# An antibody Fv against cytochrome c2

The site on cytochrome c2 from Roseospirillum parvum poses a mixed chemical problem. Short helices border a stretch of loops where acidic and basic side chains, aromatic rings and exposed backbone lie close together, so a binder has to cover nonpolar surface without stranding polar groups. The structures and binding effects described here are all computed, not measured.

The target: MMVTATLIVGTLATVAPVSTSGALAQDAARGARLAAEHCARCHYLTPELGNSDIGPGLVGVTNRPPGSGAAGPGPANDSYPYGEDFKQAMALNPWQWTGQTLDAYIRDPTLFLRQRLGRKEARSKMTYKIPDPGDRADIIEFLRQLR

The starting Fv, which is the first baseline: VH: QVQLVQSGAEVKKPGSSVKVSCKASGGSFSSGVYGWVRQAPGQGLEWVGSVDASFGGTNYARKFQGRVTITADKSSNIAYMELTSLRFEDTAVYYCAREGRRRLPSGQTVFTYVMAVWGQGTTVTVSS VL: QSALTQPPSASGSPGQSVTISCTGTYNDVRYFIYVSWYQQHAGKVPKLMIFENSERPSGVPDRFSGSKSGNTASLTVSGLQAEDEADYYCSSLDFLTYRWVFGGGTKLTVL

This is the structural model for those sequences.
């Protein structure tokens, strides 16, 4: 009985490298998880609640003046008691919330206020910092969509 | 430190309303968030809604939306829950609770997202 | 219908360890960042036992421990004692909507 051995000179199929592309775009879904972890401990992220006594509500924050509170029930929700140095910075050198100003602020809120006021004694009531630039980018994209 | 004392038991007919009170003492009322949690006989815990006493913001579980109103009266240090259009299945013990806080090493005060202090409960019985 | 699933019962003999699970029915991070656990004896108000996944309030014995891995949180009661017989509830908060969820509860029996 003939044993047929066919020698096939075959190329092993190359496994294409798996590309991870998630780092190339801001990710609002990842931003939502990060905001829940880092922001929600002081800030309400739902319009039903508005401001907390710890921090202003963040719904619509990217479309309102720095130093304003979230809209909510009752006249107290329209007025959040921001710190004196925050209010002074807005009065003397006003800014808008942009990707760049939000990034600088949530990176180090006290440093942000010190730089705007030129005073090393300035303090933010928000002492929480978000050091990772990828985390900040994703949080900011989430905040843009939080309406 | 903070103590919560609720109003007494209520017997109500179907279709009526009940308003349960929760008086806080031993802390700052206006810096508190007060939740309402109910427990039907032999059943588990079910969140009804919450109020932020500082700013009056409320949030309700979807199944109670439209039937529940939760308020906070800063002048008397009392939170209230009013439930309308009562049904037999609303028979339960209704607890008020105050949300917990802690200070981080940075000095930042944060929510701990727990019901840290509980009232004694108020039994609401809906029967004909 | 709770987003947090617990076994309806658990049991162990005195001195043994029992672990009660709490599993998210959604893979939704909003429900499962921080998990808390409450103990409730029959006819009594609930008592906080664990917060922030693994932290114990003052006055809670260290034989109560909590952990979380992925979509499952666990309460472990070691060195079981008769007074540990109670209902145990896990809970979490949806941080985006500020809506609370409780698990269905686990009745712990000490044999």
């Amino acid at each position: 009985m003939m044993v047929t051995a066919t020698l096939i000179v075959g190329t092993l199929a190359t496994v294409a490298p798996v590309s991870t592309s998630g780092a190339l775009a801001q990710d609002a879904a990842r931003g939502a998880r990060l905001a829940a972890e880092h922001c929600a401990r002081c800030h309400y992220l739902t319009p039903e609640l508005g401001n907390s006594d710890i921090g202003p509500g963040l719904v619509g924050v990217t479309n309102r003046p720095p130093g304003s509170g979230a809209a909510g029930p009752g006249p107290a929700n329209d007025s959040y008691p921001y710190g004196e140095d925050f209010k002074q910075a807005m009065a003397l050198n006003p800014w808008q919330w942009t990707g760049q100003t939000l990034d600088a602020y949530i990176r180090d809120p006290t440093l942000f206020l010190r730089q705007r006021l030129g005073r090393k004694e300035a303090r933010s009531k928000m002492t929480y910092k978000i050091p990772d630039p990828g985390d900040r980018a994703d949080i900011i994209e989430f905040l843009r969509q939080l309406r | 430190q903070v103590q919560l004392v609720q109003s007494g038991a209520e017997v109500k007919k179907p279709g009526s309303s009940v308003k349960v009170s929760c008086k806080a003492s031993g802390g700052s009322f206006s810096s508190g968030v007060y939740g309402w949690v109910r427990q039907a006989p032999g059943q588990g815990l079910e969140w009804v809604g919450s109020v932020d006493a500082s700013f009056g913001g409320t949030n309700y579980a979807r199944k109670f939306q439209g039937r529940v109103t939760i308020t906070a009266d800063k002048s008397s240090n009392i939170a209230y829950m009013e439930l309308t259009s009562l049904r037999f299945e609303d028979t339960a013990v209704y607890y008020c609770a105050r949300e917990g806080r802690r200070r981080l090493p940075s000095g930042q005060t944060v929510f701990t997202y727990v019901m840290a202090v509980w009232g004694q409960g108020t039994t609401v019985t809906v029967s004909s | 219908q709770s987003a947090l699933t617990q076994p309806p019962s658990a049991s162990g003999s005195p001195g043994q360890s029992v672990t009660i699970s709490c599993t998210g029915t959604y893979n939704d991070v909003r429900y499962f960042i921080y998990v808390s656990w409450y103990q409730q004896h029959a006819g009594k108000v609930p008592k906080l036992m664990i917060f922030e996944n693994s932290e114990r309030p003052s006055g809670v014995p260290d034989r109560f421990s909590g952990s979380k891995s992925g979509n499952t949180a666990s309460l472990t009661v070691s060195g079981l004692q008769a007074e540990d017989e109670a209902d145990y509830y896990c809970s979490s908060l949806d941080f985006l909507t500020y809506r609370w969820v409780f698990g269905g509860g686990t009745k712990l029996t000490v044999l």

Numbering runs sequentially along each chain rather than following an antibody scheme.

## The heavy-chain loops and light-chain CDR-L1

The first design pairs heavy-chain F55W with heavy-chain Y113F and is expected to be a stronger binder. In CDR-H2, the larger ring keeps target N51, S52 and Y80, trading D53 and N77 for P75 and P81; prolines are good partners for an indole. In CDR-H3, F113 gives up hydrogen bonds to the backbone of target A40 and R41 and packs against both instead. Either mutation could be responsible, and both enter the baseline.

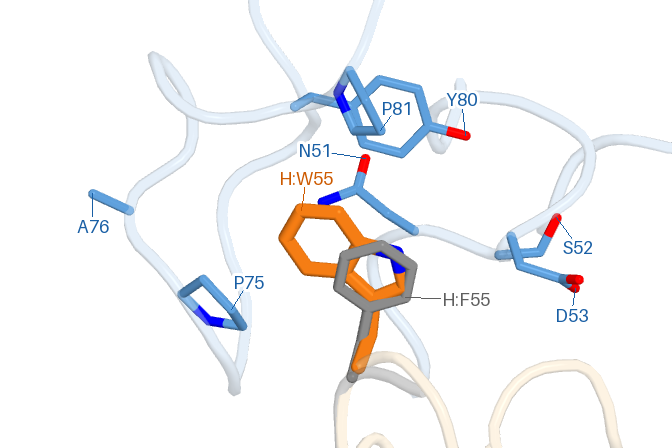
Heavy-chain F55W near target N51, S52, P75, Y80 and P81, with the old side chain gray, the new one orange and target residues blue. The close-ups each come from a single predicted structure, whose polar contacts are dashed; the discussion ignores those that don't recur across predictions.

Heavy-chain S31I with light-chain Y34D is predicted to destabilize the complex severely. S31 only grazed target D53, while Y34 hydrogen-bonded to the backbone of target E37. Neither replacement holds a steady contact, and the pose shifts. An acid near E37 may be repelled, though the pairing obscures the cause.

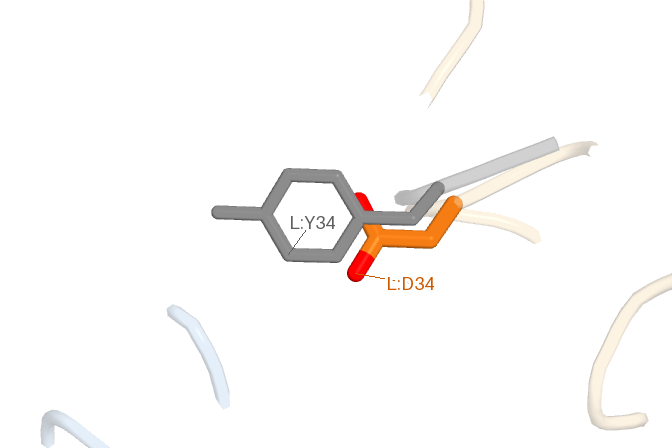
Light-chain Y34D, with the old binder laid onto the new pose and no target residue close enough to draw.

## Around target R41 and Y44

Heavy-chain F111D is expected to hurt badly. This CDR-H3 phenylalanine hydrogen-bonds to target R41 through its backbone and packs against R41, C42, Y44, S52 and I54. With aspartate, no reliable pose emerges; perhaps a short carboxylate is too costly to bury there.

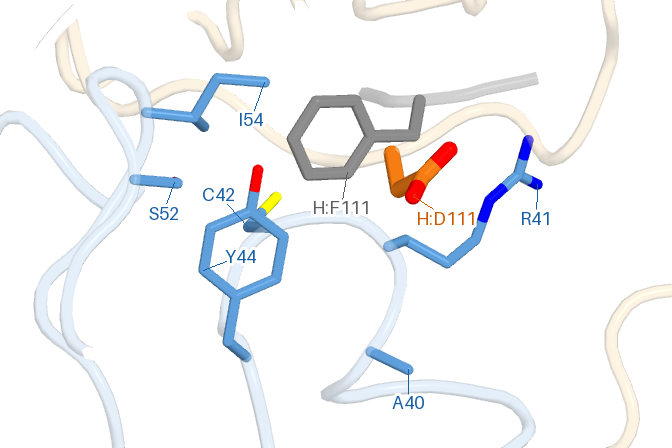
Heavy-chain F111D laid onto the earlier pose, near target R41, C42, Y44 and I54.

At the same position, heavy-chain F111R is predicted to stabilize the complex. Arginine keeps the backbone-to-backbone hydrogen bond and packing with target R41 but drops the ring's other contacts. Meanwhile, light-chain Y98 gains hydrogen bonds to the backbone of target A40 and H43, and heavy-chain W55 reaches target D53. The benefit may be indirect, with a long, flexible side chain letting neighboring loops settle. R111 joins the baseline.

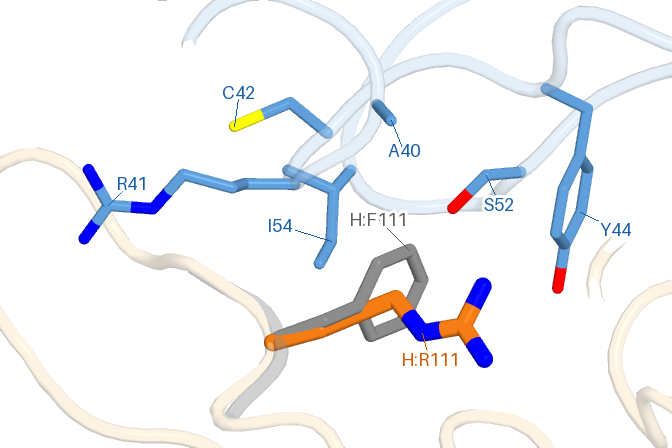
Heavy-chain F111R beside target R41, C42, Y44 and I54.

Combining heavy-chain F113K and light-chain Y98R is expected to give a much weaker binder, and no dependable pose is found. F113 lay against target A40 and R41, while Y98 in CDR-L3 added packing on target A40, Y44, L45, T46 and L49 to its hydrogen bonds. Two positive charges probably substitute poorly for these rings, especially beside R41.

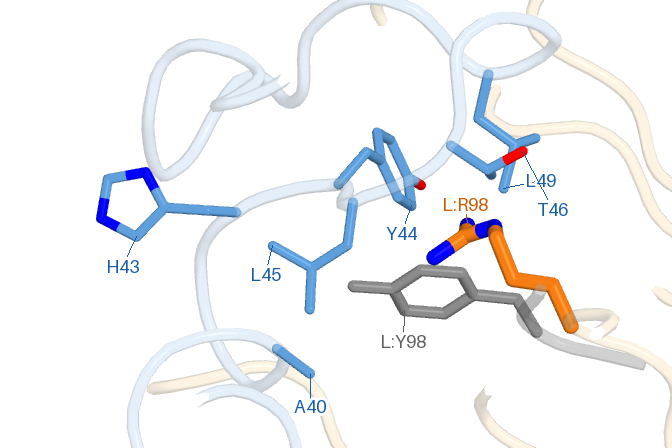
Light-chain Y98R laid onto the earlier pose, near target A40, H43, Y44 and L49.

Heavy-chain D52K with light-chain Y31R is predicted to destabilize the complex greatly. D52 sits near the like charge of target D53, so lysine looks attractive. Yet it forms no salt bridge and loses the hydrogen bond to target Y44, merely packing on Y44 and L49, while heavy-chain W55 leaves target N51, S52 and D53. R31 also abandons the tyrosine's contacts with target A32, R33 and A36, so either mutation may contribute.

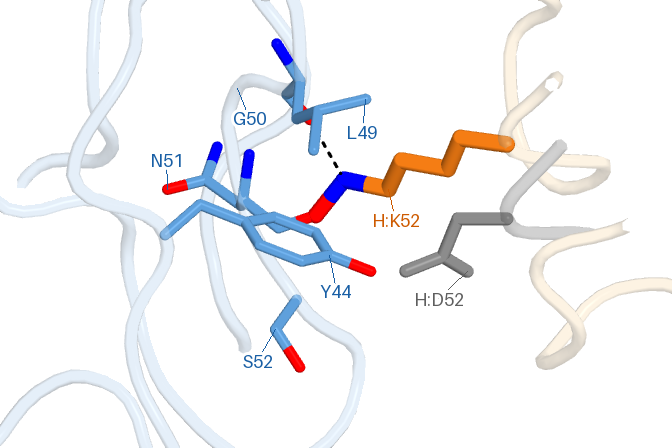
Heavy-chain D52K near target Y44, L49, N51 and S52.

## The flanks at target T127 and L49

Two glycine mutations, heavy-chain S106G and light-chain R30G, are together expected to hurt. R30 had no steady contact to lose, whereas S106 in CDR-H3 hydrogen-bonded to target T127, which glycine only brushes. That bond is a plausible cause, as is added loop flexibility.

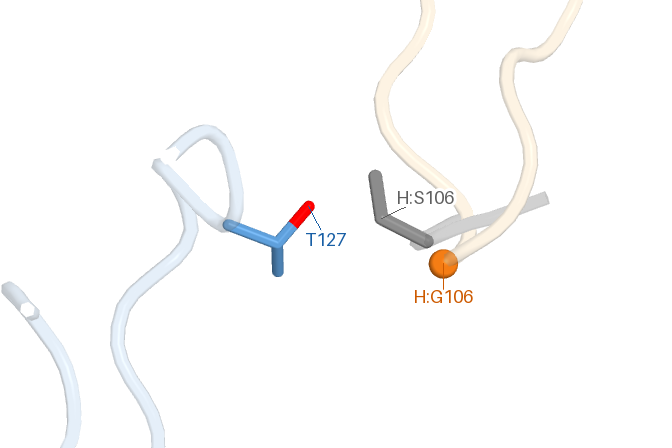
Heavy-chain S106G beside target T127.

With heavy-chain G57W, the Fv is expected to be a weaker binder. The CDR-H2 glycine lay just within reach of target E48, L49 and P73. Tryptophan packs on target Y44 and L49, but heavy-chain D52 loses its packing on Y44, and heavy-chain W55 loses target D53 and G74. The bulky ring seems to displace its neighbors.

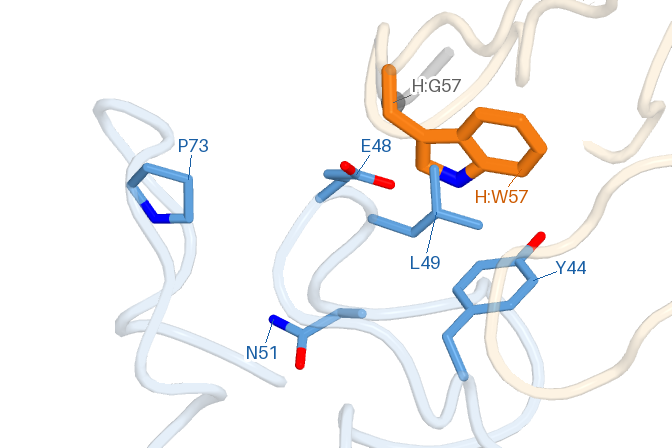
Heavy-chain G57W near target Y44, E48, L49 and P73.

Heavy-chain G57S plus light-chain Y34F leaves predicted stability about unchanged. Serine hydrogen-bonds to the backbone of target L49 and packs on L49 and P73, perhaps offset by heavy-chain N59 losing L49. F34 packs on target R41 as the tyrosine did, suggesting that the hydroxyl is dispensable. Neither mutation is kept.

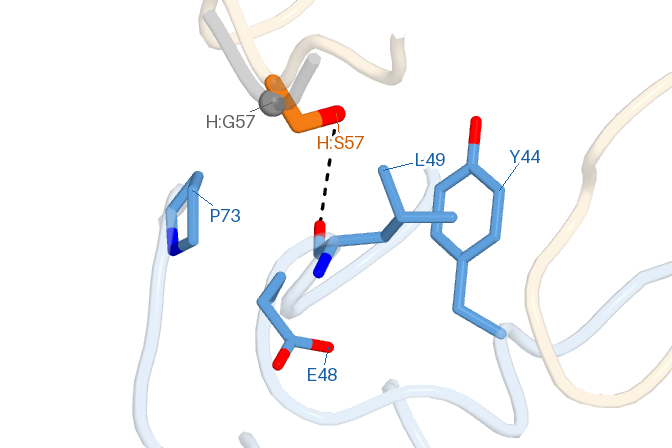
Heavy-chain G57S near target E48, L49 and P73.

Heavy-chain Q108R is predicted to destabilize the complex. This CDR-H3 glutamine packs on target C42 and hydrogen-bonds with the backbone of target T127 and Y128. Arginine only skims target K125, and heavy-chain L104 and S106 lose target Y128 and T127, respectively. A neutral amide, able to both donate and accept, appears to secure this section of the loop.

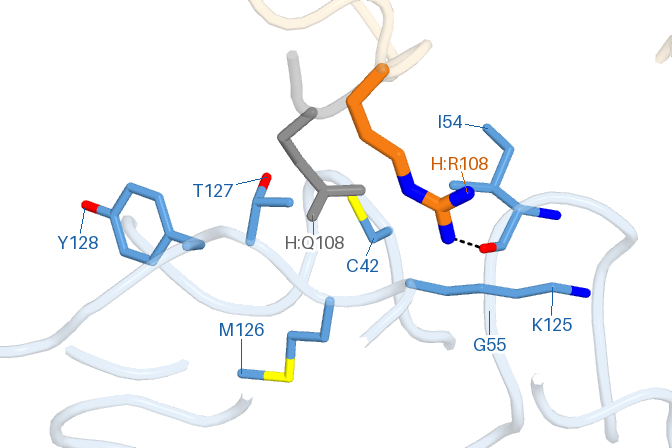
Heavy-chain Q108R near target C42, K125, T127 and Y128.

## The helix at target A36, and CDR-H1 and CDR-H2

Light-chain Y31F and F95V together are expected neither to help nor to hurt. F31 keeps target A32 and R33 but loses A36, while V95 retains A36 and adds A40. This alanine-rich surface seems to accept different nonpolar shapes, and the baseline stands.

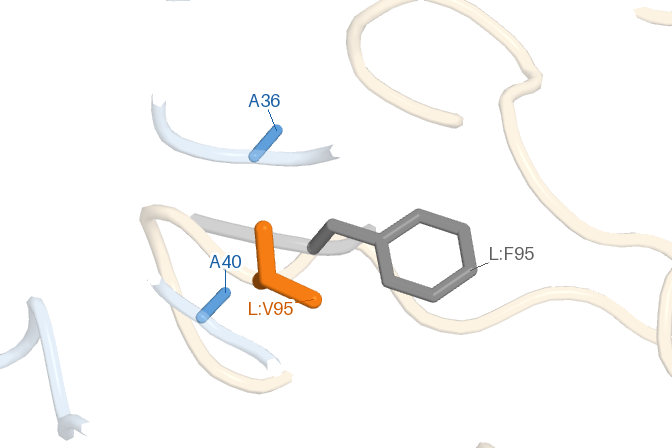
Light-chain F95V beside target A36 and A40.

A design carrying heavy-chain S31N and T58H is expected to bind about as well as the baseline. Asparagine turns a glancing contact with target D53 into packing, while histidine, like threonine, scarcely reaches target E48 and L49. Both positions look peripheral, and neither mutation is retained.

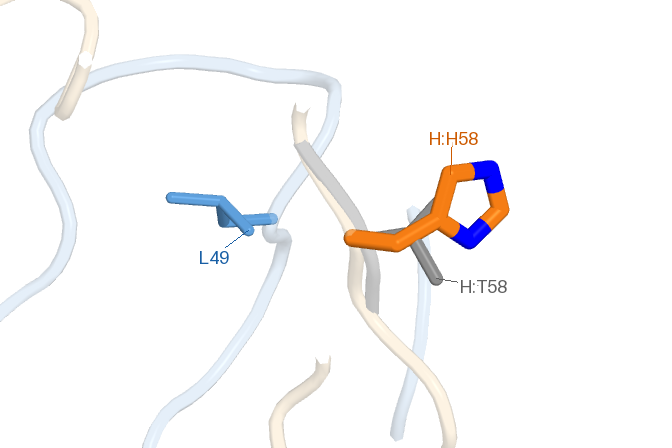
Heavy-chain T58H near target L49.

## CDR-H2 along the target loop from Y44 to D53

Heavy-chain D52Y alone is expected to make a far weaker binder. Like lysine, tyrosine packs on target Y44 and L49 without the hydrogen bond to Y44, and heavy-chain W55 again loses target N51, S52 and D53. The small aspartate probably helps position the loop so that W55 can seat.

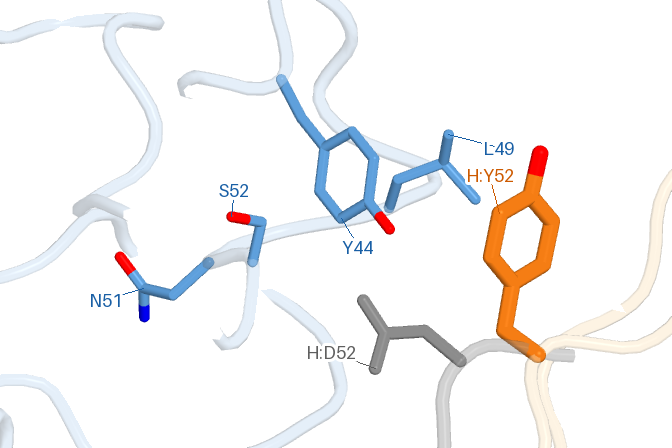
Heavy-chain D52Y near target Y44, L49, N51 and S52.

Predicted stability hardly moves with heavy-chain G57Q. Unlike glycine, glutamine hydrogen-bonds to the backbone of target L49 and N51 and packs on L49 and P73. However, heavy-chain W55 loses target Y80 and P81, which may cancel the gain.

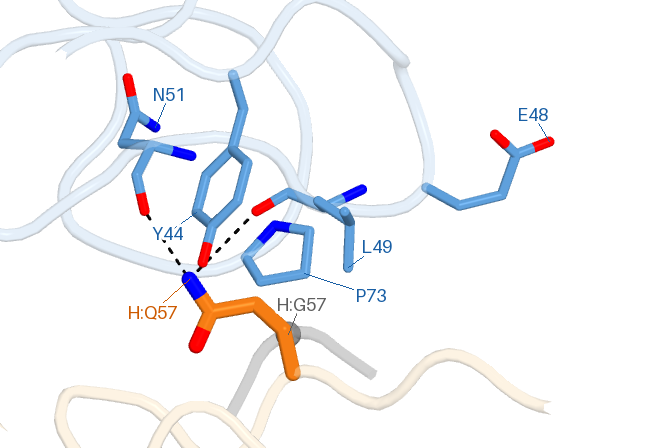
Heavy-chain G57Q near target L49, N51 and P73.

Pairing heavy-chain D52N with light-chain Y34W is expected to hurt. Asparagine exchanges target Y44 for hydrogen bonds to the backbone of L49 and N51, while W34 leaves target R41 and only grazes A36 and E37. The effects cannot be separated, but every replacement of D52 has forfeited the Y44 hydrogen bond.

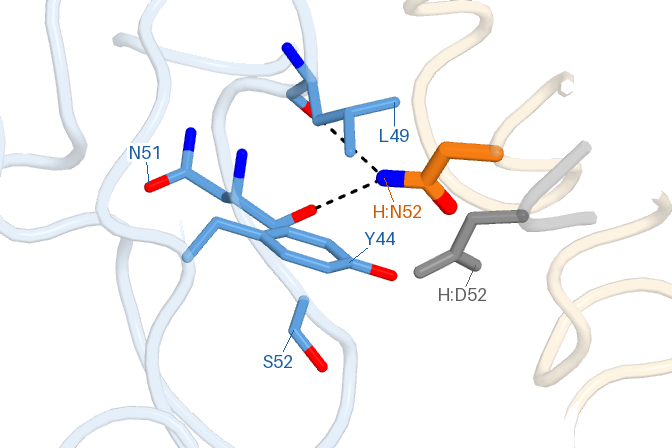
Heavy-chain D52N near target Y44, L49, N51 and S52.

Heavy-chain G57P is predicted to leave the complex about as stable as before. Proline packs on target L49 and P73, while heavy-chain N59 loses L49 and heavy-chain W55 loses target P81. Glycine's flexibility appears unnecessary, but the exchange brings no net gain.

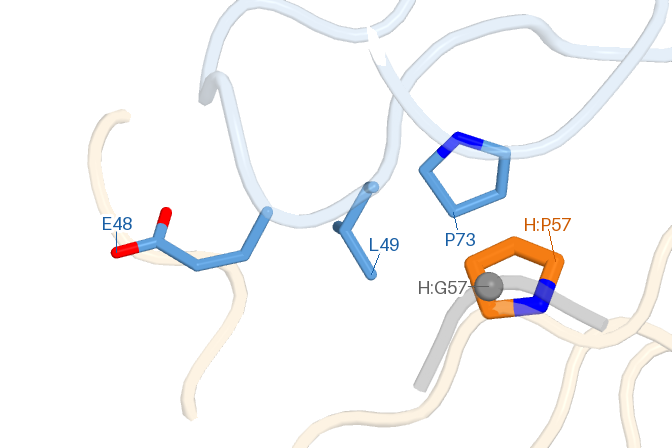
Heavy-chain G57P near target E48, L49 and P73.

## The whole interface

The best design carries heavy-chain F55W, F111R and Y113F. It has a confidently predicted interface and is expected to be a much stronger binder than the starting Fv.

Its sequence: VH: QVQLVQSGAEVKKPGSSVKVSCKASGGSFSSGVYGWVRQAPGQGLEWVGSVDASWGGTNYARKFQGRVTITADKSSNIAYMELTSLRFEDTAVYYCAREGRRRLPSGQTVRTFVMAVWGQGTTVTVSS VL: QSALTQPPSASGSPGQSVTISCTGTYNDVRYFIYVSWYQQHAGKVPKLMIFENSERPSGVPDRFSGSKSGNTASLTVSGLQAEDEADYYCSSLDFLTYRWVFGGGTKLTVL

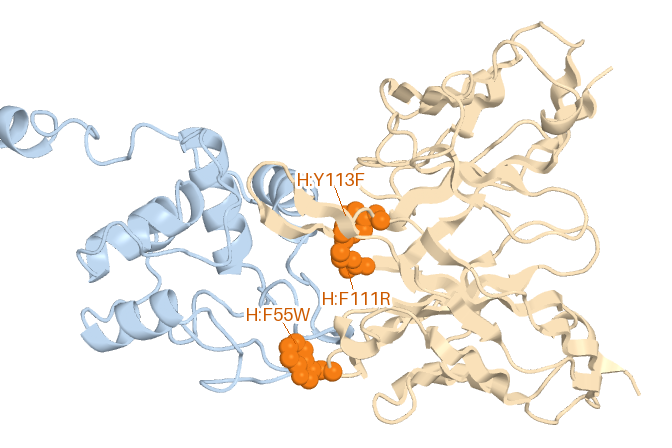
The final complex, with the target pale blue, the binder pale orange and side chains that differ from the start as orange spheres.

The predictions favor a binder centered on target A40, R41 and Y44. At heavy-chain 111, they prefer arginine, with its backbone bonded to R41, over phenylalanine, and strongly disfavor aspartate. Aromatic rings at heavy-chain 113 and light-chain 34 and 98 surround this center, although the evidence for each comes from paired mutations.

On one flank, the favored arrangement has heavy-chain D52 hydrogen-bonded to target Y44, heavy-chain W55 against the proline-rich loop, and the untested heavy-chain R101 paired with target D53. On the other, neutral polar side chains at heavy-chain 106 and 108 meet target T127 and Y128.

The predictions argue against replacing D52 to relieve its apparent charge clash, putting a bulky ring at heavy-chain 57 or arginine at heavy-chain 108, and swapping interface aromatics for charges anywhere but heavy-chain 111. Extra contacts around target L49 bring no expected gain, probably because they come at the expense of neighboring ones.